The target is a pentapeptide repeat protein from Gammaproteobacteria, and the sequence used here may be a single domain of it. Its site is a set of loops rich in arginine and lysine, interspersed with aromatic and small polar residues.

Target sequence: MRNKSKSRPDHSKVDWRNLEKDGENFRKFNFFSARFEFSKLTNCDFSAVSAKRACFINADLSGSNFTGANLEGANFRGANLTGVNFKSAVLKHANFENAIVDGANFLNVNINMVKKLKLSESQQREIEEAKQAEKDRAAADLAARKAKKEAELNQ

Starting minibinder, 78 residues: QAYDESDFEFLAWAIEALRIEIPESDIPGLKDLREDVDFLKREAKKARLKPSNLSLLRREIDELYREIEEQIERVRRQ

Backbone model:
Amino acid sequence: MRNKSKSRPDHSKVDWRNLEKDGENFRKFNFFSARFEFSKLTNCDFSAVSAKRACFINADLSGSNFTGANLEGANFRGANLTGVNFKSAVLKHANFENAIVDGANFLNVNINMVKKLKLSESQQREIEEAKQAEKDRAAADLAARKAKKEAELNQ
Amino acid sequence: QAYDESDFEFLAWAIEALRIEIPESDIPGLKDLREDVDFLKREAKKARLKPSNLSLLRREIDELYREIEEQIERVRRQ
Repeated sequence: MRNKSKSRPDHSKVDWRNLEKDGENFRKFNFFSARFEFSKLTNCDFSAVSAKRACFINADLSGSNFTGANLEGANFRGANLTGVNFKSAVLKHANFENAIVDGANFLNVNINMVKKLKLSESQQREIEEAKQAEKDRAAADLAARKAKKEAELNQ
Repeated sequence: QAYDESDFEFLAWAIEALRIEIPESDIPGLKDLREDVDFLKREAKKARLKPSNLSLLRREIDELYREIEEQIERVRRQ
């Protein structure tokens, strides 16, 4: 059985179409294949949810937090994602056709396999700068470890 | 009759997302996908779809079962 963590509230395959909530806490919930079509779920906390193949068609998710969420294959067609935080989310194969992504944060997201995502030039620049900063930091960490090891050996 | 366009869009996308996973999955994953196809079949039966859309989705669902079984055989022969 998928998403078998014993600590996750299990709402897989629920039908919550047209649900209206603001500021709700859904952290770490299991929403596998859940239906949220036409819902209004503004400023909600969906961080670390398991929501593979969940459906958010035409949902208003503005201001919500999806940090670290598993959204592989999720459908955001026509969704309002204004100001949504997708930092470190898994969005492989997710559908963003006609989604509004103004102000959304895609830091540490692999966007190469996301469908129909149209980012502004500034959003694209932020992603590329973050990738380069991570590369620079990793190189600096490796150099520091080598220098420390060499110093220890020279004693 | 009142048809639910969101049911068709949901099922059509779910089918396509599932199909993309088939070649990437191991045997346990393929068995999980088969259970997911069972779920889609039940949802299609419950949906109020136009006859032509229902026929399309039923054909796609039958093809998913076939694709999953073919991939299981392919993986087992490696």

All structures and outcomes here are computed from modelled complexes, and none is measured.

In the starting model, the binder meets the site with its first two helices and the loop that precedes them. Each variant is compared with the parent, meaning the best design up to that point.

Given A14Q, the variant is expected to fall short of the parent in binding the target. Ala14, in helix 1 of the binder, only grazes target Arg53. With glutamine there, the binder has no reliable placement on the target, so no new contacts can be read. The longer side chain may be hard to accommodate in this background. The starting design remains the parent.

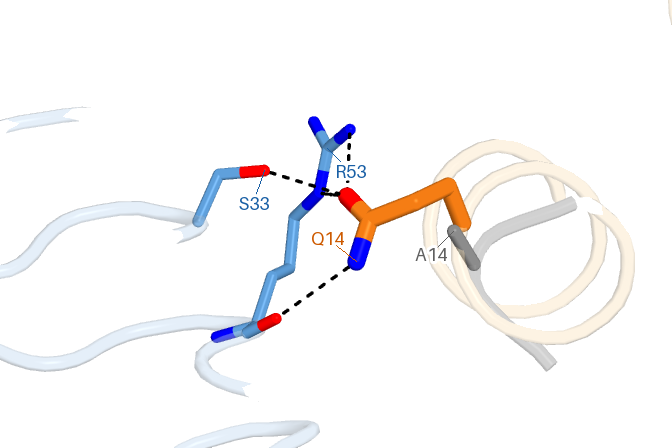
A14Q beside target Ser33 and Arg53, with the old side chain in gray, the new one in orange and target residues in blue. Throughout, dashed lines are the polar contacts of just the one model drawn; the text follows the consensus of the predictions, so the two can differ.

Once D4Y and S6M are made, the predicted interaction with the target is undermined. In the parent, loop residue Asp4 forms a salt bridge with target Arg17, while Ser6 in helix 1 lightly brushes target Arg17, Arg35, Glu37 and Phe38. The variant's bound arrangement is uncertain. Losing the charge pair and adding bulk are both plausible costs, and neither mutation is kept.

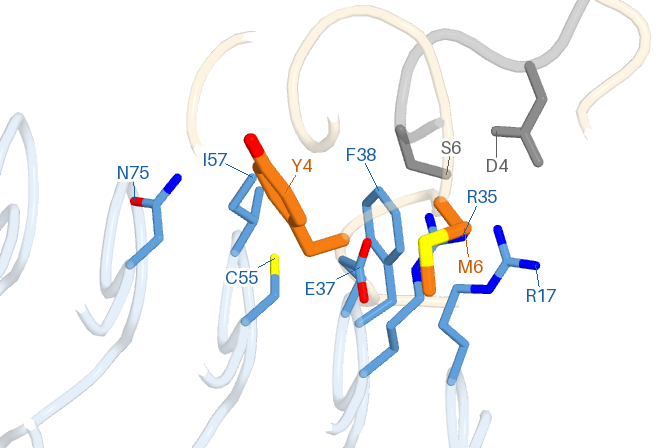
D4Y and S6M with target residues including Arg17, Arg35, Glu37 and Phe38.

If E9K and D36A are made, the binder is predicted to bind the target worse. Binder Glu9 in helix 1 pairs with target Arg77. Binder Asp36 in helix 2 bridges target Arg2 and Arg53 and rests against Phe32. The variant yields no trustworthy complex. Reversing one negative charge and removing another probably suits this basic surface poorly, and the parent stands.

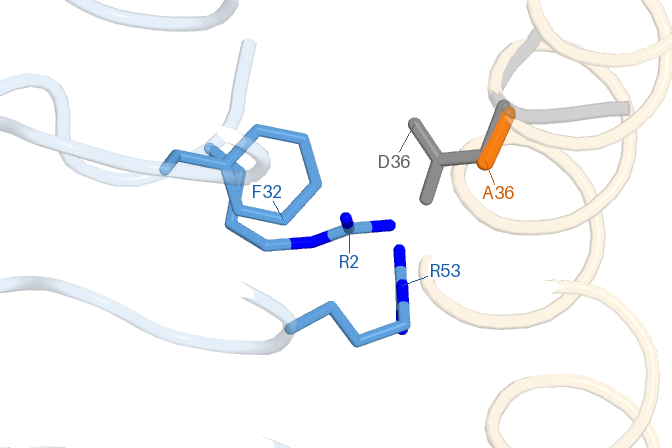
D36A with target Arg2, Phe32 and Arg53.

Given F39D, the variant is expected to bind less well than the parent. Phe39, in binder helix 2, lies against target Lys13. Aspartate could in principle pair with that lysine, but the model finds no convincing way to dock the variant. Lysine has a long hydrocarbon stem beneath its charge, and the result suggests that covering it with a broad ring matters more here than offering a countercharge. Phe39 stays.

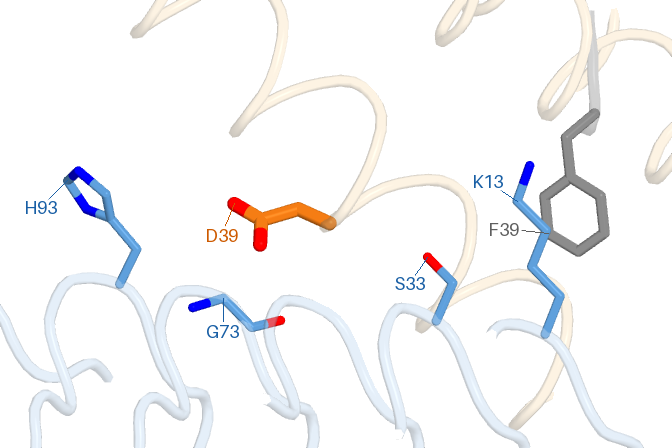
F39D with target residues including Lys13 and Ser33.

Once E9L and D36V are made, the modelled interaction is weakened. The hydrophobic replacements cannot form the salt bridges that binder Glu9 makes with target Arg77, or that binder Asp36 makes with target Arg2 and Arg53. The variant's position on the target is unresolved. Nonpolar surface appears to be a poor substitute for at least one of these acids, and the pair is dropped.

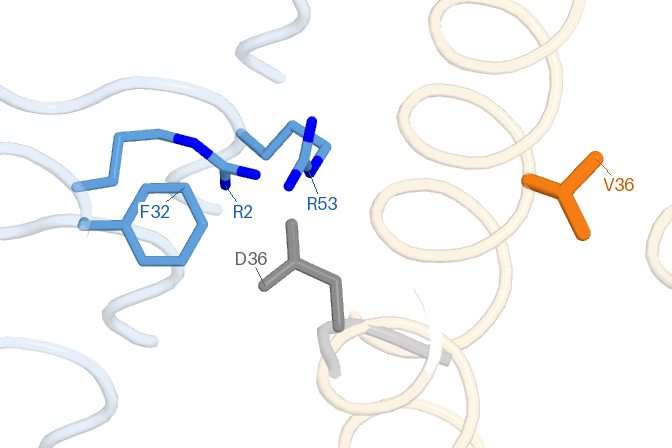
D36V with target Arg2, Phe32 and Arg53.

If D7S and F39W are made, the binder is predicted to bind the target far better. In helix 1, Ser7 replaces the salt bridges of Asp7 with hydrogen bonds to the same target residues, Arg17 and Arg35. Binder Trp39 keeps the packing against target Lys13 and extends it to Ser33. Binder Arg42 also no longer sits near the like charge of target Lys13. A wider ring, a compact hydrogen bonding group and reduced repulsion may all help, though their shares cannot be separated. This variant becomes the parent.

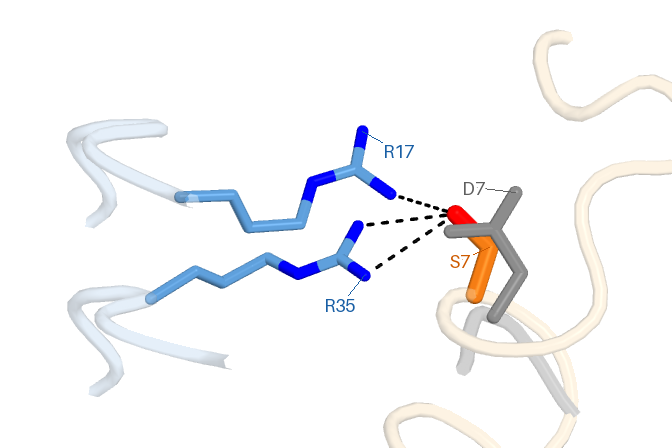
D7S with target Arg17 and Arg35.

Given W13D and W39Y, the variant is expected to fall far short of the parent. Trp13, in binder helix 1, donates a hydrogen bond to the backbone of target Gly73 and lies against Asn75, Asn95 and Lys115. Binder Trp39 covers target Lys13 and Ser33. No dependable complex emerges for the variant. Aspartate has neither the flat surface nor the NH group of an indole, and tyrosine offers a smaller ring, so lost packing is a likely cause. Both tryptophans are retained.

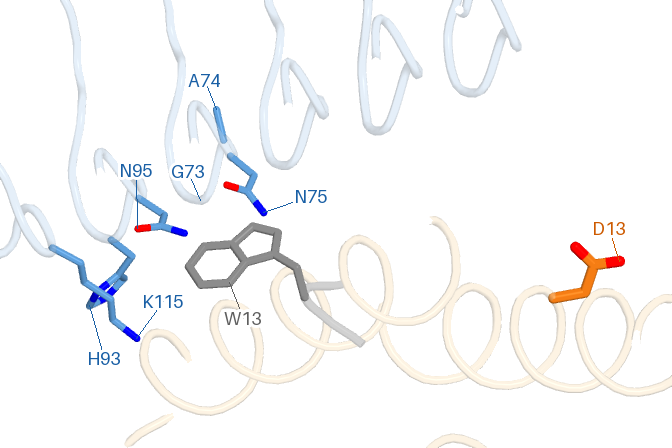
W13D with target residues including Gly73, Asn75, Asn95 and Lys115.

Once S7A is made, the predicted interaction is severely undermined. Binder Ser7 hydrogen bonds to target Arg17 and Arg35, whereas Ala7 makes only glancing contact with Arg35. Because the mutation removes just the hydroxyl, it points to those hydrogen bonds as an important part of the interface. Small size alone seems insufficient, and Ser7 stays.

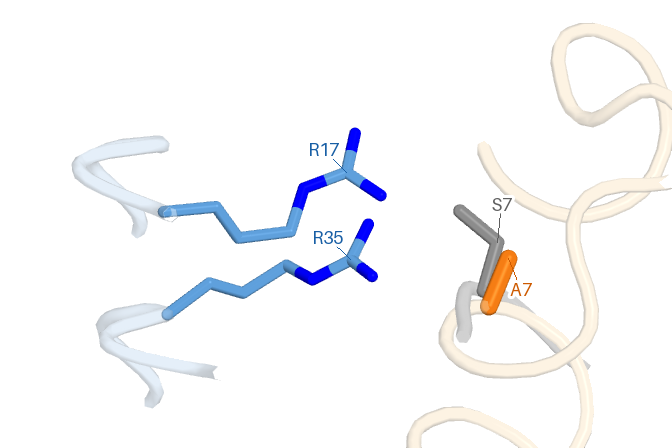
S7A with target Arg17 and Arg35.

If L18I is made, the binder is expected to bind the target better. Leu18 in helix 1 has no consistent contact with the target, and Ile18 just reaches target Arg53. Elsewhere, binder Asp32 comes to rest against target Arg2. These small changes do not clearly explain the gain, although the branched side chain might adjust how the helices sit. L18I is carried forward.

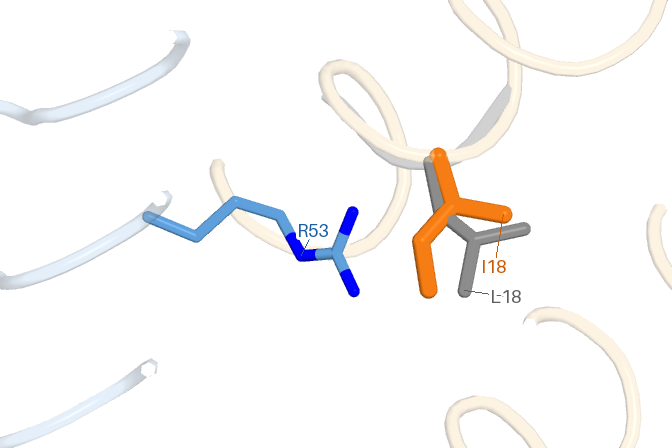
L18I with target Arg53.

Given S7E and W39Q, the variant is expected to trail the parent by a wide margin. The mutations replace the binder hydroxyl that engages target Arg17 and Arg35, and the ring that covers target Lys13 and Ser33. The variant cannot be placed with confidence. Glutamate complements arginine in charge but may be too long here, while glutamine lacks an aromatic face. Either could be responsible, and neither is kept.

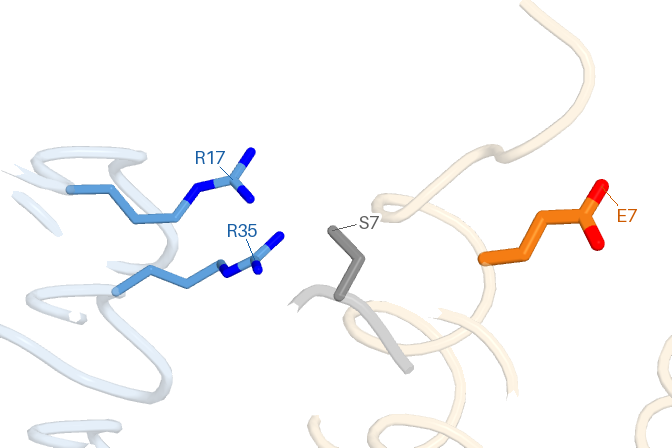
S7E with target Arg17 and Arg35.

Once E24K and D36L are made, the computed interaction is greatly weakened. In the parent, Glu24 of helix 1 pairs with target Lys92 and hydrogen bonds to His93, though it also lies near the negative charge of target Glu72. Binder Asp36 bridges target Arg2 and Arg53. The variant has no well-defined binding mode. Any relief of repulsion is presumably outweighed by the loss of the acids, and the parent is unchanged.

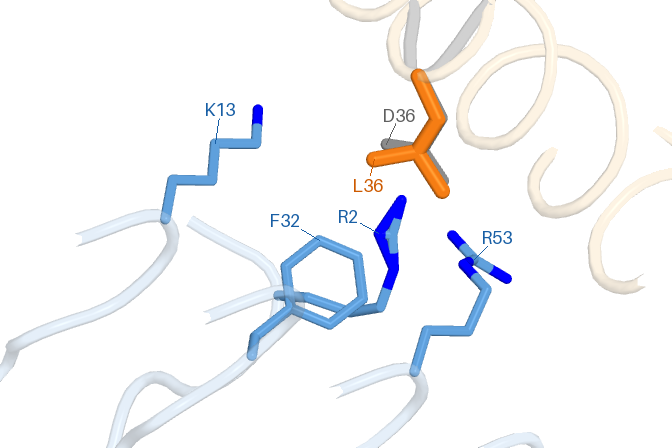
D36L with target Arg2, Lys13, Phe32 and Arg53.

If S6L and W13Q are made, the binder is predicted to bind far worse. In this parent, Ser6 hydrogen bonds to target Arg17 and sits against Phe38, while binder Trp13 holds its contacts with target Gly73, Asn75, Asn95 and Lys115. The variant's model is too uncertain to show what replaces them. Leucine lacks the hydroxyl, and glutamine can donate a hydrogen bond but cannot match the surface of an indole. Both losses may count, and the pair is set aside.

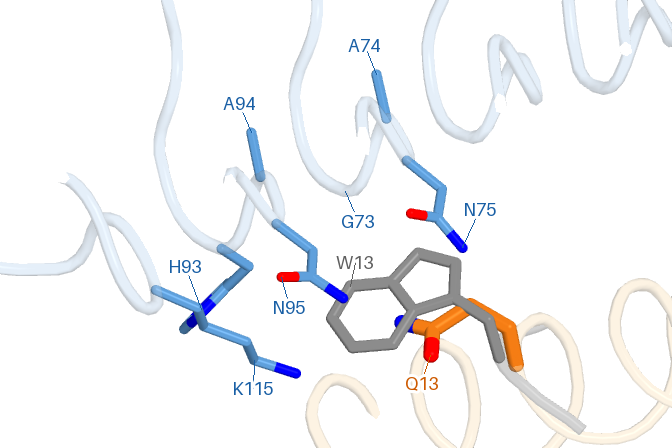
W13Q with target residues including Gly73, Asn75, Asn95 and Lys115.

Given A14Q and A17M, the variant is expected to surpass the parent in binding the target. Binder Ala14 has no stable target contact in this parent, but Gln14 hydrogen bonds to target Ser33 and the backbone of Arg53, and also leans against Arg53. One helical turn along, binder Met17 keeps the contact of Ala17 with target Arg53 and reaches Gly73 as well.

The neighbours shift too. Binder Glu9 regains its salt bridge with target Arg77, and binder Trp13 adds packing against target Gly73. Binder Glu21 and Glu24 are no longer close to target Glu72, though Glu24 loses its hydrogen bond to target His93. Since A14Q alone is predicted to weaken the starting design, its effect may depend on Met17 or on the mutations adopted in between, or Met17 may supply the gain. Both mutations enter the parent.

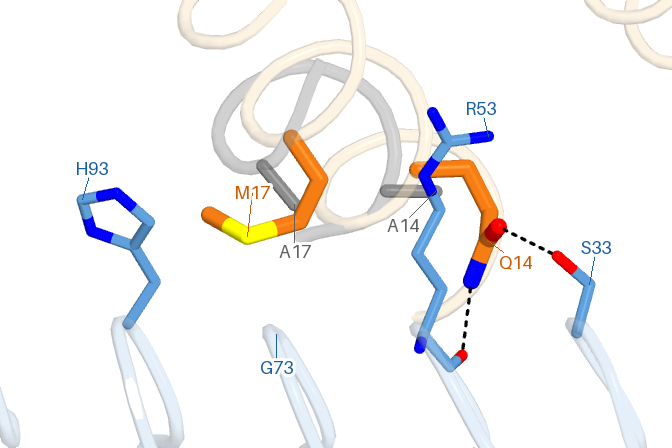
A14Q and A17M with target Ser33, Arg53, Gly73 and His93.

Once S7Q and E9D are made, the predicted interaction is sharply undermined. Binder Ser7 hydrogen bonds to target Arg17 and Arg35, and binder Glu9 lies along target Ile57 while pairing with Arg77. The variant settles into no reliable complex. Polarity and charge are conserved, so length is a likely issue: glutamine may be too long, aspartate too short, or both. The parent stands.

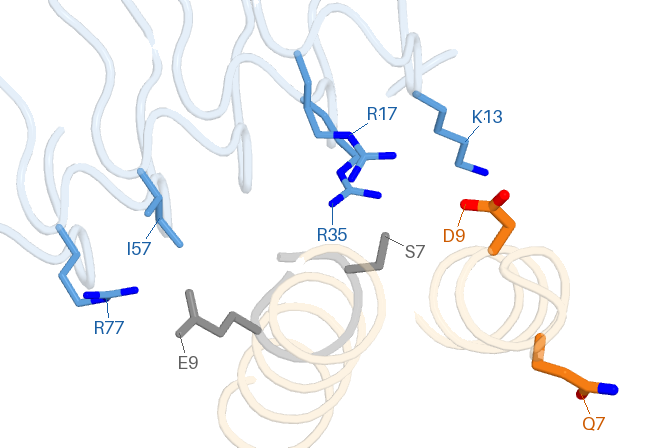
S7Q and E9D with target residues including Arg17, Arg35, Ile57 and Arg77.

If G29A is made, the binder is predicted to bind the target about equally well. Gly29 in helix 2 only skims target Arg2, and Ala29 makes no lasting contact. Alanine generally favors a helix more than glycine does, but no benefit is apparent at this peripheral position. The parent keeps Gly29.

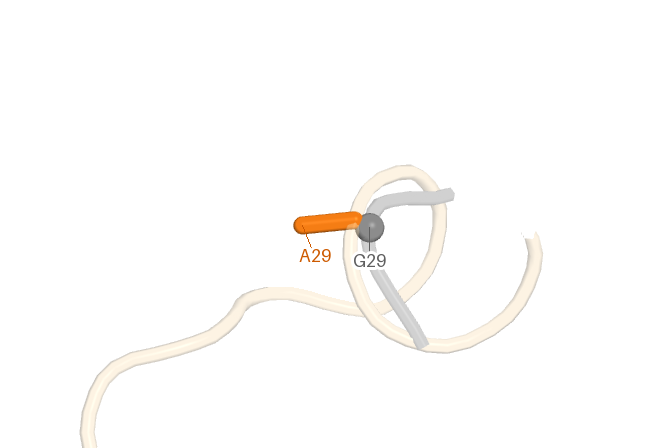
G29A, with no target residue close enough to be drawn.

Given E21D and E24Q, the variant is expected to roughly equal the parent. In helix 1, Asp21 preserves the salt bridges of Glu21 with target Lys52 and Arg53, although it lies near the like charge of target Glu72. Binder position 24 makes only faint contact with target Lys92 as either glutamate or glutamine. Binder Gln14 loses its packing against target Arg53. Keeping the charge pairs at position 21 may explain the tolerance, and the mutations are not adopted.

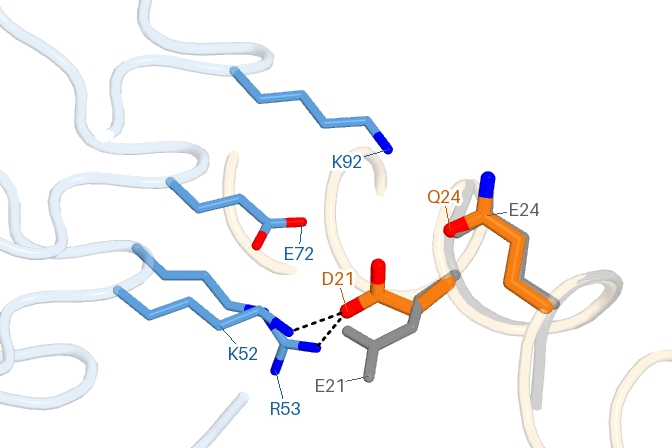
E21D and E24Q with target Lys52, Arg53, Glu72 and Lys92.

The best design overall carries D7S, A14Q, A17M, L18I and F39W. It is predicted to bind far better than the starting design, and its interface is modelled with confidence.

Final sequence: QAYDESSFEFLAWQIEMIRIEIPESDIPGLKDLREDVDWLKREAKKARLKPSNLSLLRREIDELYREIEEQIERVRRQ

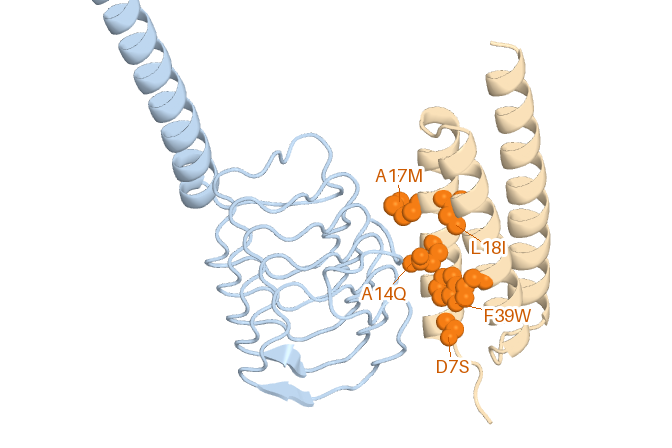
The whole final complex, with the target in pale blue, the binder in pale orange and the side chains that differ from the start as orange spheres.

The predictions favor a binder that meets this basic site with well-placed acids and broad aromatic rings. Binder Asp4 pairs with target Arg17, Glu9 with Arg77, Glu16 with Lys115, Glu21 with Lys52 and Arg53, and Asp36 with Arg2 and Arg53. For packing, the favored design places Trp13 over target Gly73, Asn75, Asn95 and Lys115, and Trp39 over target Lys13 and Ser33. Binder Phe10 against target Arg35 and Cys55, and binder Ile20 against target His93, add further contact, though neither is varied here.

The models also prefer a small hydroxyl side chain at binder position 7, which joins Ser6 in engaging target Arg17 and Arg35. Around target Arg53, they favor binder Ile18 and the combination of Gln14 with Met17. Binder positions 21, 24 and 29 appear to tolerate conservative changes. The clearest things to avoid are removing the hydroxyl at position 7 and replacing the ring at position 39 with an acid. On the less direct evidence of paired mutations, the predictions also disfavor replacing Trp13, altering the acids at positions 4, 9 and 36, and enlarging the serines at positions 6 and 7.